# Tuning an antibody against a CheW-like domain

On this CheW-like domain-containing protein from Bradymonadaceae, the antibody covers a loop that carries two glutamates, a phenylalanine, a glycine and a pair of prolines, along with the neighboring strands and a short helix. The surface mixes acidic side chains with nonpolar patches and exposed backbone.

Target: MELDVIRTRFGPLELAIELHEVSSVLDYGEGQGITLIDPAPRLGLRPLGGGHVGYVEPEFGPPLGIKIGEVHGFEKWTPANILSLPDWIANYLPDVLKGACGSDEKGEIVWLLDLRKLTEQG

Starting antibody Fv: VH: QVHLVQSGSELKKPGASVKVSCKASGYTIADYLMKWVRQAPGQGLEWMGWIYPPQDTTAYAQGFTGRFVFSLDTSVDTAFLEISSLKTEDTGIYYCATNVKSDSSSSGGKSNLKSVWGRGTLVTVSS VL: QSVLTQPPSASGTPGQSVNISCSGSSSKVNRIFYYWYQQLPGTAPKLLIYRNIRRPSGVPDRFSGSKSDTSASLAISGLRSEDEADYYCATLNVKDNVYLFGGGTKLTVL

Backbone model:
Amino acid sequence: MELDVIRTRFGPLELAIELHEVSSVLDYGEGQGITLIDPAPRLGLRPLGGGHVGYVEPEFGPPLGIKIGEVHGFEKWTPANILSLPDWIANYLPDVLKGACGSDEKGEIVWLLDLRKLTEQG
Amino acid sequence: QVHLVQSGSELKKPGASVKVSCKASGYTIADYLMKWVRQAPGQGLEWMGWIYPPQDTTAYAQGFTGRFVFSLDTSVDTAFLEISSLKTEDTGIYYCATNVKSDSSSSGGKSNLKSVWGRGTLVTVSS
Amino acid sequence: QSVLTQPPSASGTPGQSVNISCSGSSSKVNRIFYYWYQQLPGTAPKLLIYRNIRRPSGVPDRFSGSKSDTSASLAISGLRSEDEADYYCATLNVKDNVYLFGGGTKLTVL
């Protein structure tokens, strides 16, 4: 099964976001009345200025925007692209990350952001 | 069982106010989005907006940003819609609605979203 | 997107399939999520499909949704007389962060 992802630079991290989980991508500040979620604290990072906002429509909450960093591409991932992380590494990741893709050409890991964890209450 | 029980029909004159109640049972209203929908007689549906207690946020659709106010009393699990300065064009059925997690098994990977609607409250505004 | 266009009526015979369309203008890279509601005569609406293809608990799989770039379709297979109802699509209006309904489609089962 293929996974279409949005590739972003989120501070020091390379992220991927499942394209089918996002209803639209906006420049920061374009939507009115959007509640914005900043994943940076959940990732152990300082808040980001600027970038793009992915709009999501959760099952149980209101529509909202998620700061996703600077979009720089779109990719298809296959099961072969997704890294199998040892349990001892997986247990120490922030809960808003649900997987990783193999390193890019410069050896960076691309982390798959879990939008559901960001939009869950409680 | 999750239910939304709305207050009874209202007959009002133009310029009056009305407060429609929507009492939840089977879940905690403070944890979920509550939505409001209007349907004028013989017409289609109109989204009015929503109130979201976990973040203390509301949104009102264009056309509903003045005389319409959503509120909650979480001590009795009741949502309210207040309409002030009633006009004859406010005549219609007003629904409350929410989506909640289903009590049914989700081990099979099926959606556990349950959509719940009140039966509607008829508000009639007539001279 | 300020307007969702649905045909005012549709019809089918028992046991057949019917499709109800919903079109709006989408812009740019946006992936519009469509929602479908059923309103049986004299009753409250019921959510049939959310986020284009998903069914809430209790909605049978003979109701299915699909989407193209600028439109969505609700398919009802194995049509039954109790499916005679009004059907509404909806999408999010990002300007006010509230949804918009289409004009509705009255389905008649012949």
């Amino acid at each position: 099964m293929e996974l279409d992802v949005i590739r972003t630079r989120f501070g020091p991290l390379e992220l991927a976001i499942e394209l089918h989980e996002v209803s639209s991508v906006l420049d920061y500040g374009e939507g009115q009345g959007i509640t914005l979620i900043d994943p940076a604290p959940r990732l152990g990072l300082r808040p980001l200025g600027g970038g793009h906002v992915g709009y999501v429509e959760p099952e149980f909450g209101p529509p909202l925007g998620i700061k996703i960093g600077e979009v720089h591409g779109f990719e298809k991932w296959t099961p072969a692209n997704i890294l199998s992380l040892p349990d001892w590494i997986a247990n120490y990741l922030p809960d808003v990350l649900k997987g990783a893709c193999g390193s890019d050409e410069k050896g960076e890991i691309v982390w798959l952001l879990d939008l559901r964890k960001l939009t869950e209450q409680g | 069982q999750v239910h939304l029980v709305q207050s009874g029909s209202e007959l009002k004159k133009p310029g009056a106010s009305v407060k429609v109640s929507c009492k939840a049972s089977g879940y905690t209203i403070a944890d979920y989005l509550m939505k409001w929908v209007r349907q004028a007689p013989g017409q289609g549906l109109e989204w009015m907006g929503w109130i979201y207690p976990p973040q203390d946020t509301t949104a009102y659709a264009q056309g509903f940003t003045g005389r319409f106010v959503f509120s909650l009393d979480t001590s009795v699990d009741t949502a309210f819609l207040e309409i002030s300065s009633l006009k004859t064009e406010d005549t219609g059925i007003y629904y409350c609605a929410t989506n909640v997690k289903s009590d049914s098994s989700s081990s099979g990977g099926k959606s556990n979203l349950k959509s719940v609607w009140g039966r509607g409250t008829l508000v009639t505004v007539s001279s | 997107q300020s307007v969702l266009t649905q045909p005012p009526s549709a019809s089918g015979t028992p046991g057949q399939s019917v499709n109800i369309s919903c079109s709006g203008s989408s812009s740019k890279v946006n992936r519009i999520f469509y929602y479908w509601y059923q309103q049986l005569p004299g009753t409250a609406p019921k959510l049939l499909i959310y986020r284009n293809i998903r069914r809430p608990s209790g909605v049978p799989d003979r109701f299915s949704g699909s989407k193209s770039d600028t439109s969505a379709s609700l398919a009802i297979s194995g049509l039954r007389s109790e499916d005679e109802a009004d059907y509404y699509c909806a999408t999010l209006n990002v300007k006010d962060n509230v949804y918009l309904f289409g004009g509705g489609t009255k389905l008649t089962v012949l």

Structures and binding outcomes here are all computed predictions, with none measured. Numbering runs sequentially along each chain. Antibody residues are marked VH or VL, and residues without a chain label belong to the target. Each candidate is built on, and compared with, the best design so far: the incumbent.

## Candidate 1: VH P54Y/K101F

VH P54, in CDR-H2, has no stable contact, while VH K101, in CDR-H3, rests against F60. With aromatics at both positions, the antibody is predicted to bind much more weakly. No reliable complex emerges, so either ring could be responsible.

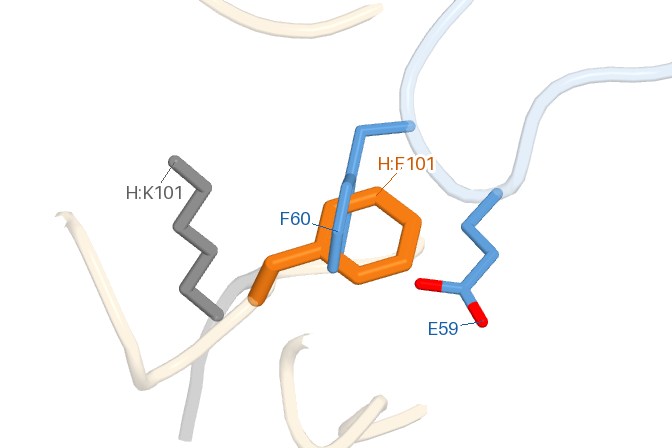
VH K101F overlaid on the earlier pose near E59 and F60, with the old side chain gray, the new one orange and target residues blue. These views use one predicted model apiece and draw its polar contacts as dashes; the discussion ignores those that don't recur across predictions.

## Candidate 2: VH Q55L/K101R

VH Q55, in CDR-H2, grazes T35, and VH K101 lies against F60. This candidate is predicted to bind more tightly and becomes the incumbent.

VH R101 keeps the F60 contact, VH L55 brushes T35, I37 and L64, and VH T57 settles against T35. Leucine plausibly suits that largely nonpolar patch better than glutamine, though the gain could come from either mutation.

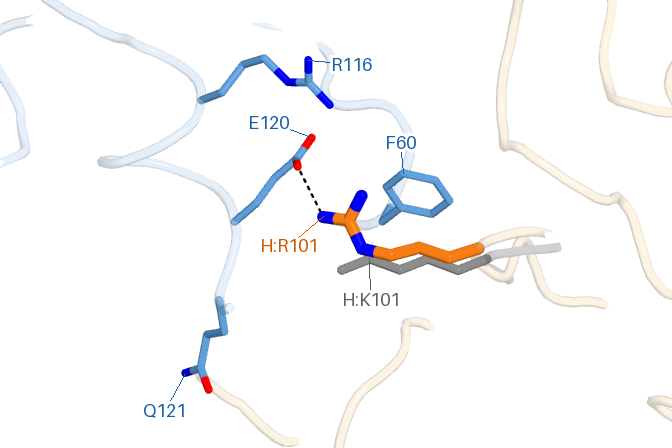
VH K101R with target F60, R116, E120 and Q121.

## Candidate 3: VH Y52A/S111K

The ring of VH Y52, in CDR-H2, covers G61 and P62, whereas VH S111, in CDR-H3, only skims E59. The pair is predicted to be very harmful, and the binding mode becomes uncertain. Glycine and proline offer a good surface for an aromatic ring, and alanine probably leaves it uncovered.

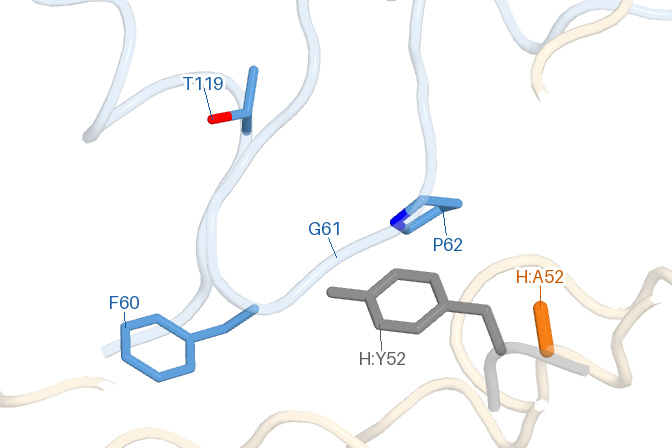
VH Y52A overlaid on the earlier pose beside target F60, G61, P62 and T119.

## Candidate 4: VH V100N/VL Y50R

VH V100 sits at the edge of F60. VL Y50, a framework residue, lies against E59 and hydrogen-bonds to it. The mutant is predicted to bind far more weakly.

VL R50 does form a salt bridge with E59, and VH N100 still grazes F60. However, VH T57 loses T35, and both VL L92 and VL N97 lose Y55. The new charge pair may come at the cost of the wider fit.

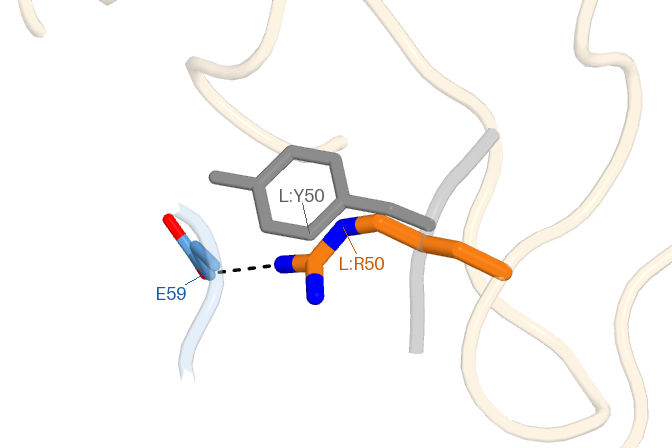
VL Y50R beside target E59.

## Candidate 5: VH N99Y/VL Y50H

VH N99, in CDR-H3, lightly touches E59 and F60, and VL Y50 hydrogen-bonds to E59. Much weaker binding is predicted, with no dependable pose. Histidine may fall short of the tyrosine's reach, or the added VH ring may crowd the target loop.

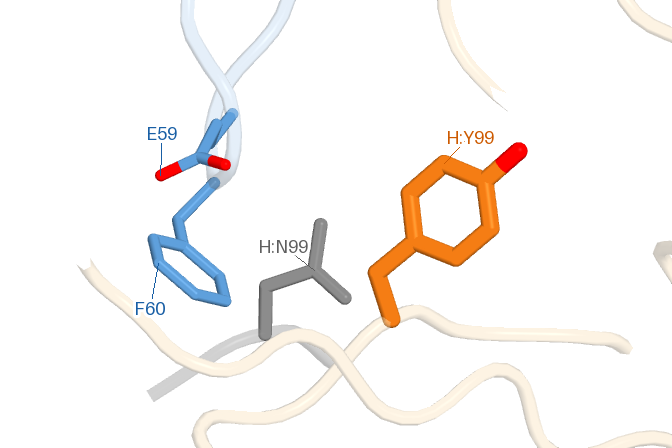
VH N99Y with target E59 and F60.

## Candidate 6: VH W50L/N112M

VH W50, in CDR-H2, lies across P62 and P63, while VH N112 makes glancing contact with E59 and F60. Together the mutations are predicted to be severely harmful, leaving the complex poorly defined. Leucine is nonpolar, but it probably cannot replace tryptophan's broad face against the prolines.

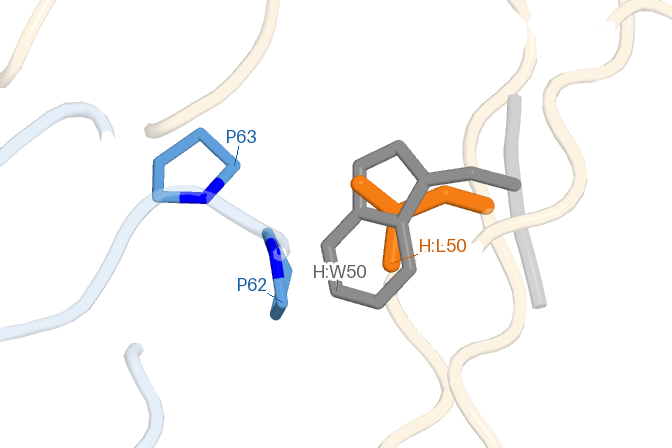
VH W50L beside target P62 and P63.

## Candidate 7: VH Y52L/VL R54F

VH Y52 rests on G61 and P62, and VL R54, in CDR-L2, just reaches E59. This candidate is predicted to bind far more weakly and has no convincing pose. As with alanine at VH 52, the missing ring is a suspect, although removing a positive charge near E59 could also matter.

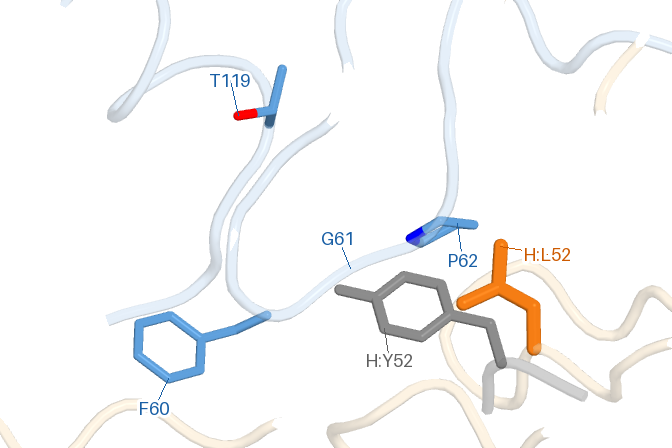
VH Y52L overlaid on the earlier pose with target F60, G61, P62 and T119.

## Candidate 8: VL R31N/N97G

VL R31, in CDR-L1, leans on L19 and S23. VL N97, in CDR-L3, sits against P63 and hydrogen-bonds to its backbone and to Y55. The combination is predicted to be helpful, and it takes over as the incumbent.

VL N31 hydrogen-bonds to the backbone of L19 and V22, a good use of a short amide. VL G97 only brushes Q32, G33, I34 and P63, but VL V94 gains contact with I34. Glycine may let CDR-L3 settle differently, even though some packing on T35, Y55 and P63 is lost.

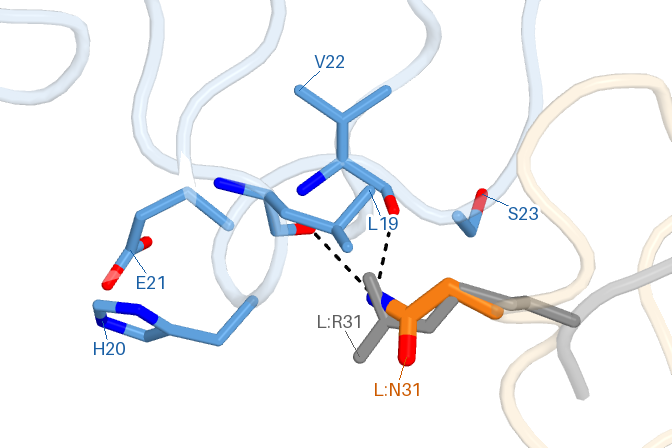
VL R31N with target L19, H20, E21, V22 and S23.

## Candidate 9: VH R101I/VL N31T

VH R101 lies against F60, and VL N31 bonds to the backbone of L19 and V22. The antibody is predicted to bind much more weakly, and its placement is unclear. Both replacements branch close to the backbone and may fit poorly. The result also echoes candidate 1, where VH 101 likewise loses its charge.

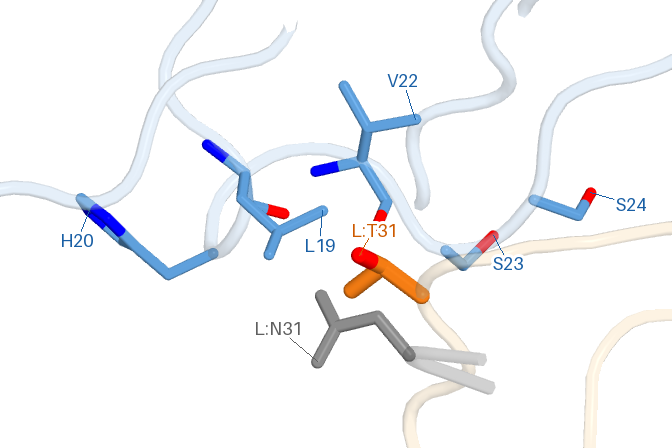
VL N31T overlaid on the earlier pose near target L19, H20, V22, S23 and S24.

## Candidate 10: VL V29I/G97N

VL V29, in CDR-L1, nestles against L19, S24, V25 and F74. VL G97 skims the G33 loop and P63. These mutations are predicted to be harmful.

VL I29 keeps V25 and F74 but loses L19 and S24, so the extra carbon may spoil a snug fit. VL N97 meets I34 and VL Y99 regains P63, yet the asparagine's earlier hydrogen bonds do not return.

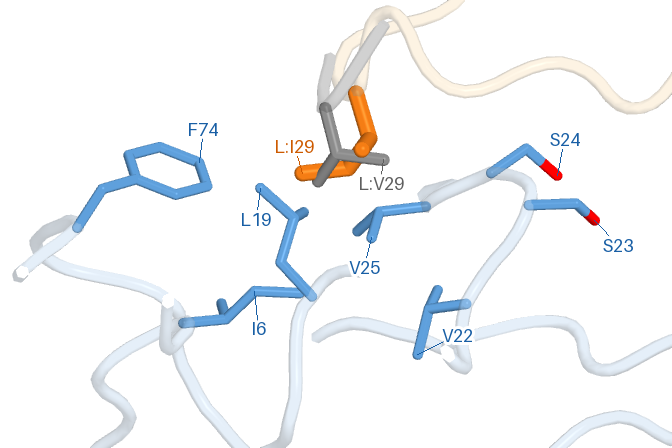
VL V29I among target I6, L19, V22, S23, S24, V25 and F74.

## Candidate 11: VH W50V/VL Y50N

VH W50 covers P62 and P63, and VL Y50 holds E59. Far weaker binding is predicted, without a trustworthy complex. Shrinking both aromatics probably removes support from both ends of the target loop, consistent with the earlier substitutions at each position.

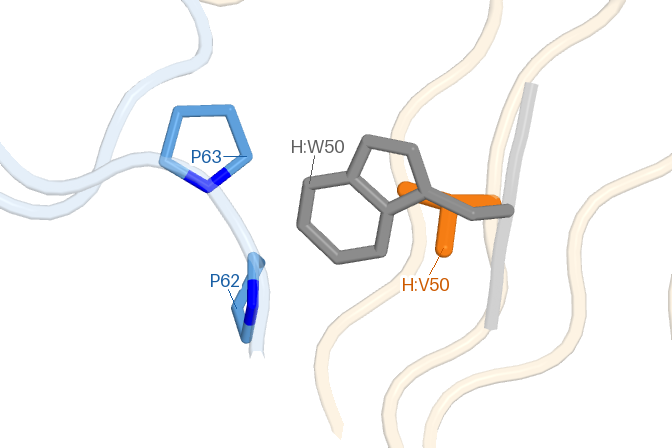
VH W50V overlaid on the earlier pose beside target P62 and P63.

## Candidate 12: VL N31R/I32K

VL N31 bonds to the backbone of L19 and V22, while VL I32 makes a backbone-to-backbone hydrogen bond with S23. The pair is predicted to be harmless but no real help, so the incumbent stays.

VL R31 finds no lasting partner, VL K32 only grazes S23, and VL V94 loses L26 and I34. Gains elsewhere may compensate: VH R101 forms a salt bridge with E120, VH P54 meets Q121, and VH T57 returns to T35.

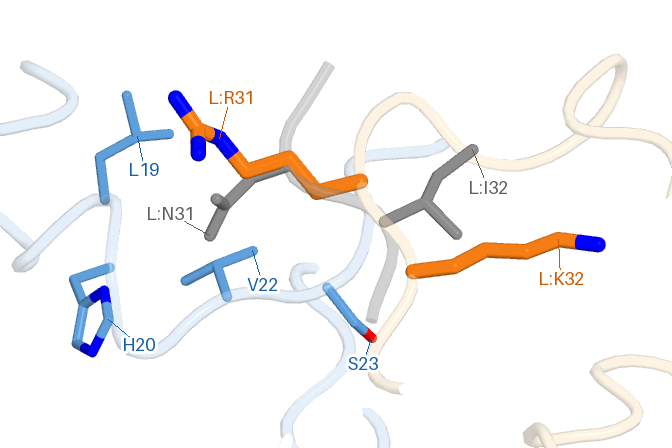
VL N31R/I32K with target L19, H20, V22 and S23.

## Candidate 13: VH L33V/VL I32R

VH L33, in CDR-H1, rests on P62, and the backbone of VL I32 pairs with that of S23. Predicted to bind more tightly, this candidate becomes the incumbent.

VH V33 contacts both G61 and P62. VH Y52 gains a hydrogen bond to the T119 backbone, and VH L55 presses against I37 and L64. VL R32 merely brushes S23, and VL V94 loses L26 and I34. The smaller valine may let VH sit closer, though its effect is not isolated.

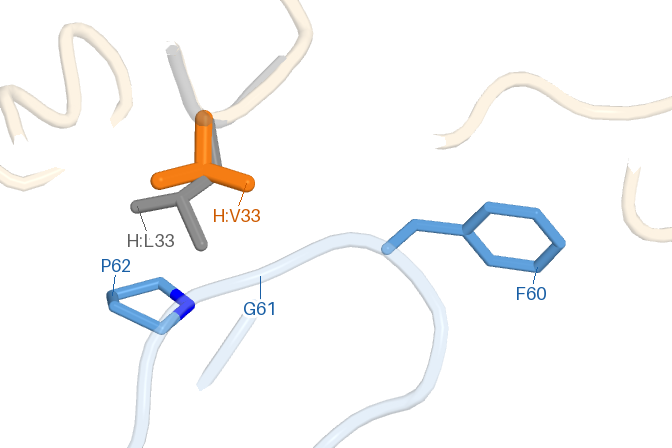
VH L33V with target F60, G61 and P62, the old binder overlaid on the new pose.

## Candidate 14: VL N31R/R54K

VL N31 bonds to the L19 and V22 backbone, and VL R54 now forms a salt bridge with E59. Predicted binding is essentially unchanged, and the incumbent remains.

VL R31 again has no stable contact, VL K54 only skims E59, and VL R51 loses its bond to the H20 backbone. VL R32 and VL F33 pick up contacts around V22 and S23, which may offset those losses. The hydrogen bonds of VL N31 appear dispensable.

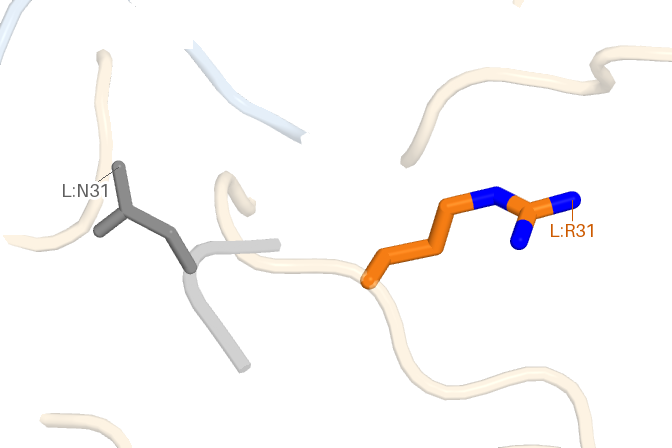
VL N31R, the old binder overlaid on the new pose, with no target residue near enough to draw.

## Candidate 15: VL Y35F/G97A

VL Y35, in CDR-L1, hydrogen-bonds to E57, while VL G97 lightly touches G33, I34 and P63. The mutant is predicted to bind more weakly.

VL F35 still contacts E57 but has no hydroxyl to offer its carboxylate, a plausible cost. VL A97 meets Y55 and CDR-L1 gains contacts with S23 and F74, but VH N99 loses its bond to the E59 backbone and VH R101 its salt bridge with E120. As in candidate 10, adding a side chain at VL 97 may also contribute.

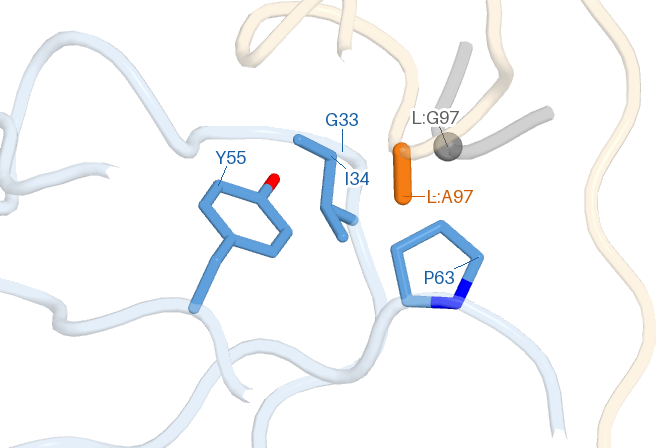
VL G97A with target G33, I34, Y55 and P63.

## Candidate 16: VH Y32A/N112R

VH Y32, in CDR-H1, lies against F60, and VH N112 grazes E59 and F60. The mutations are predicted to be harmless, with no gain to displace the incumbent. Neither new side chain holds a stable contact. This tyrosine seems expendable, perhaps because VH R101 and VH L113 also cover F60.

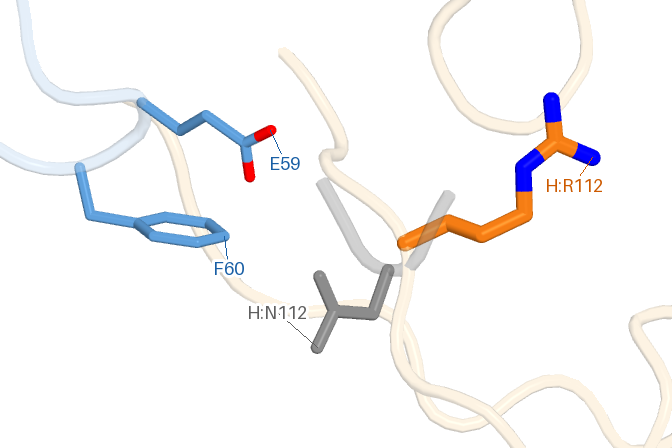
VH N112R with target E59 and F60.

## Candidate 17: VH Y52T/VL R51N

VH Y52 covers G61 and P62 and bonds to the T119 backbone. VL R51, in CDR-L2, forms a salt bridge with E21 and bonds to the backbone of H20 and E57. The pair is predicted to be very harmful, and no clear pose remains. Both replacements are probably too short to maintain those interactions.

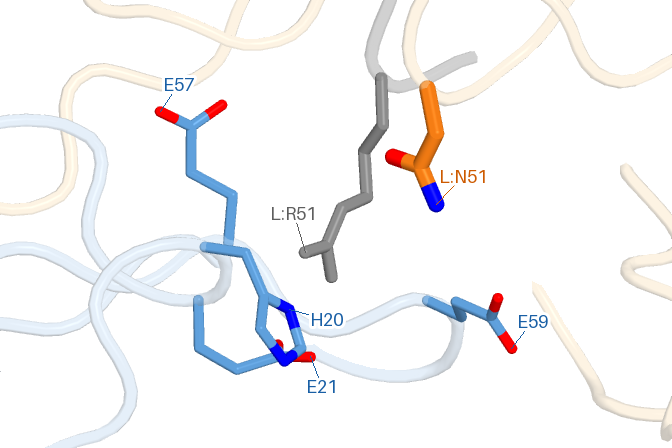
VL R51N overlaid on the earlier pose with target H20, E21, E57 and E59.

## What this target wants

Candidate 13 is the best design, carrying VH L33V/Q55L/K101R and VL R31N/I32R/N97G. It is predicted to bind much more tightly than the starting antibody, with a confidently modeled interface.

Final sequence: VH: QVHLVQSGSELKKPGASVKVSCKASGYTIADYVMKWVRQAPGQGLEWMGWIYPPLDTTAYAQGFTGRFVFSLDTSVDTAFLEISSLKTEDTGIYYCATNVRSDSSSSGGKSNLKSVWGRGTLVTVSS VL: QSVLTQPPSASGTPGQSVNISCSGSSSKVNNRFYYWYQQLPGTAPKLLIYRNIRRPSGVPDRFSGSKSDTSASLAISGLRSEDEADYYCATLNVKDGVYLFGGGTKLTVL

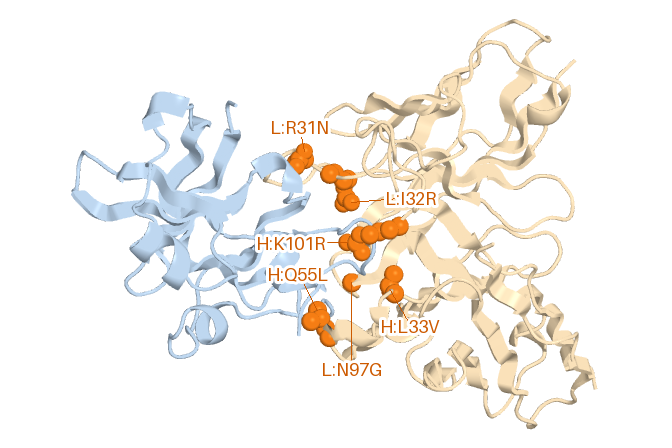
The final complex, with the target pale blue, the antibody pale orange and side chains that differ from the start as orange spheres.

Mutations come in pairs throughout, so preferences at single positions are inferences. The predictions favor broad aromatics over G61, P62 and P63, supplied by VH W50 and VH Y52, with a compact valine beside them at VH 33. Leucine at VH 55 suits the patch around I37 and L64, and arginine at VH 101 both covers F60 and reaches E120.

For the glutamates, the predictions favor tyrosine hydroxyls: VL Y35 and VL Y99 at E57, and VL Y50 at E59. VL R51 supplies a positive partner for E21. Small residues are favored at VL 29 (valine) and VL 97 (glycine), while VH 32, VH 112 and VL 31 tolerate some change.

The changes to avoid are shrinking the rings at VH 50 and VH 52, making VH 101 nonpolar, and replacing VL Y50, even with a residue that offers a salt bridge.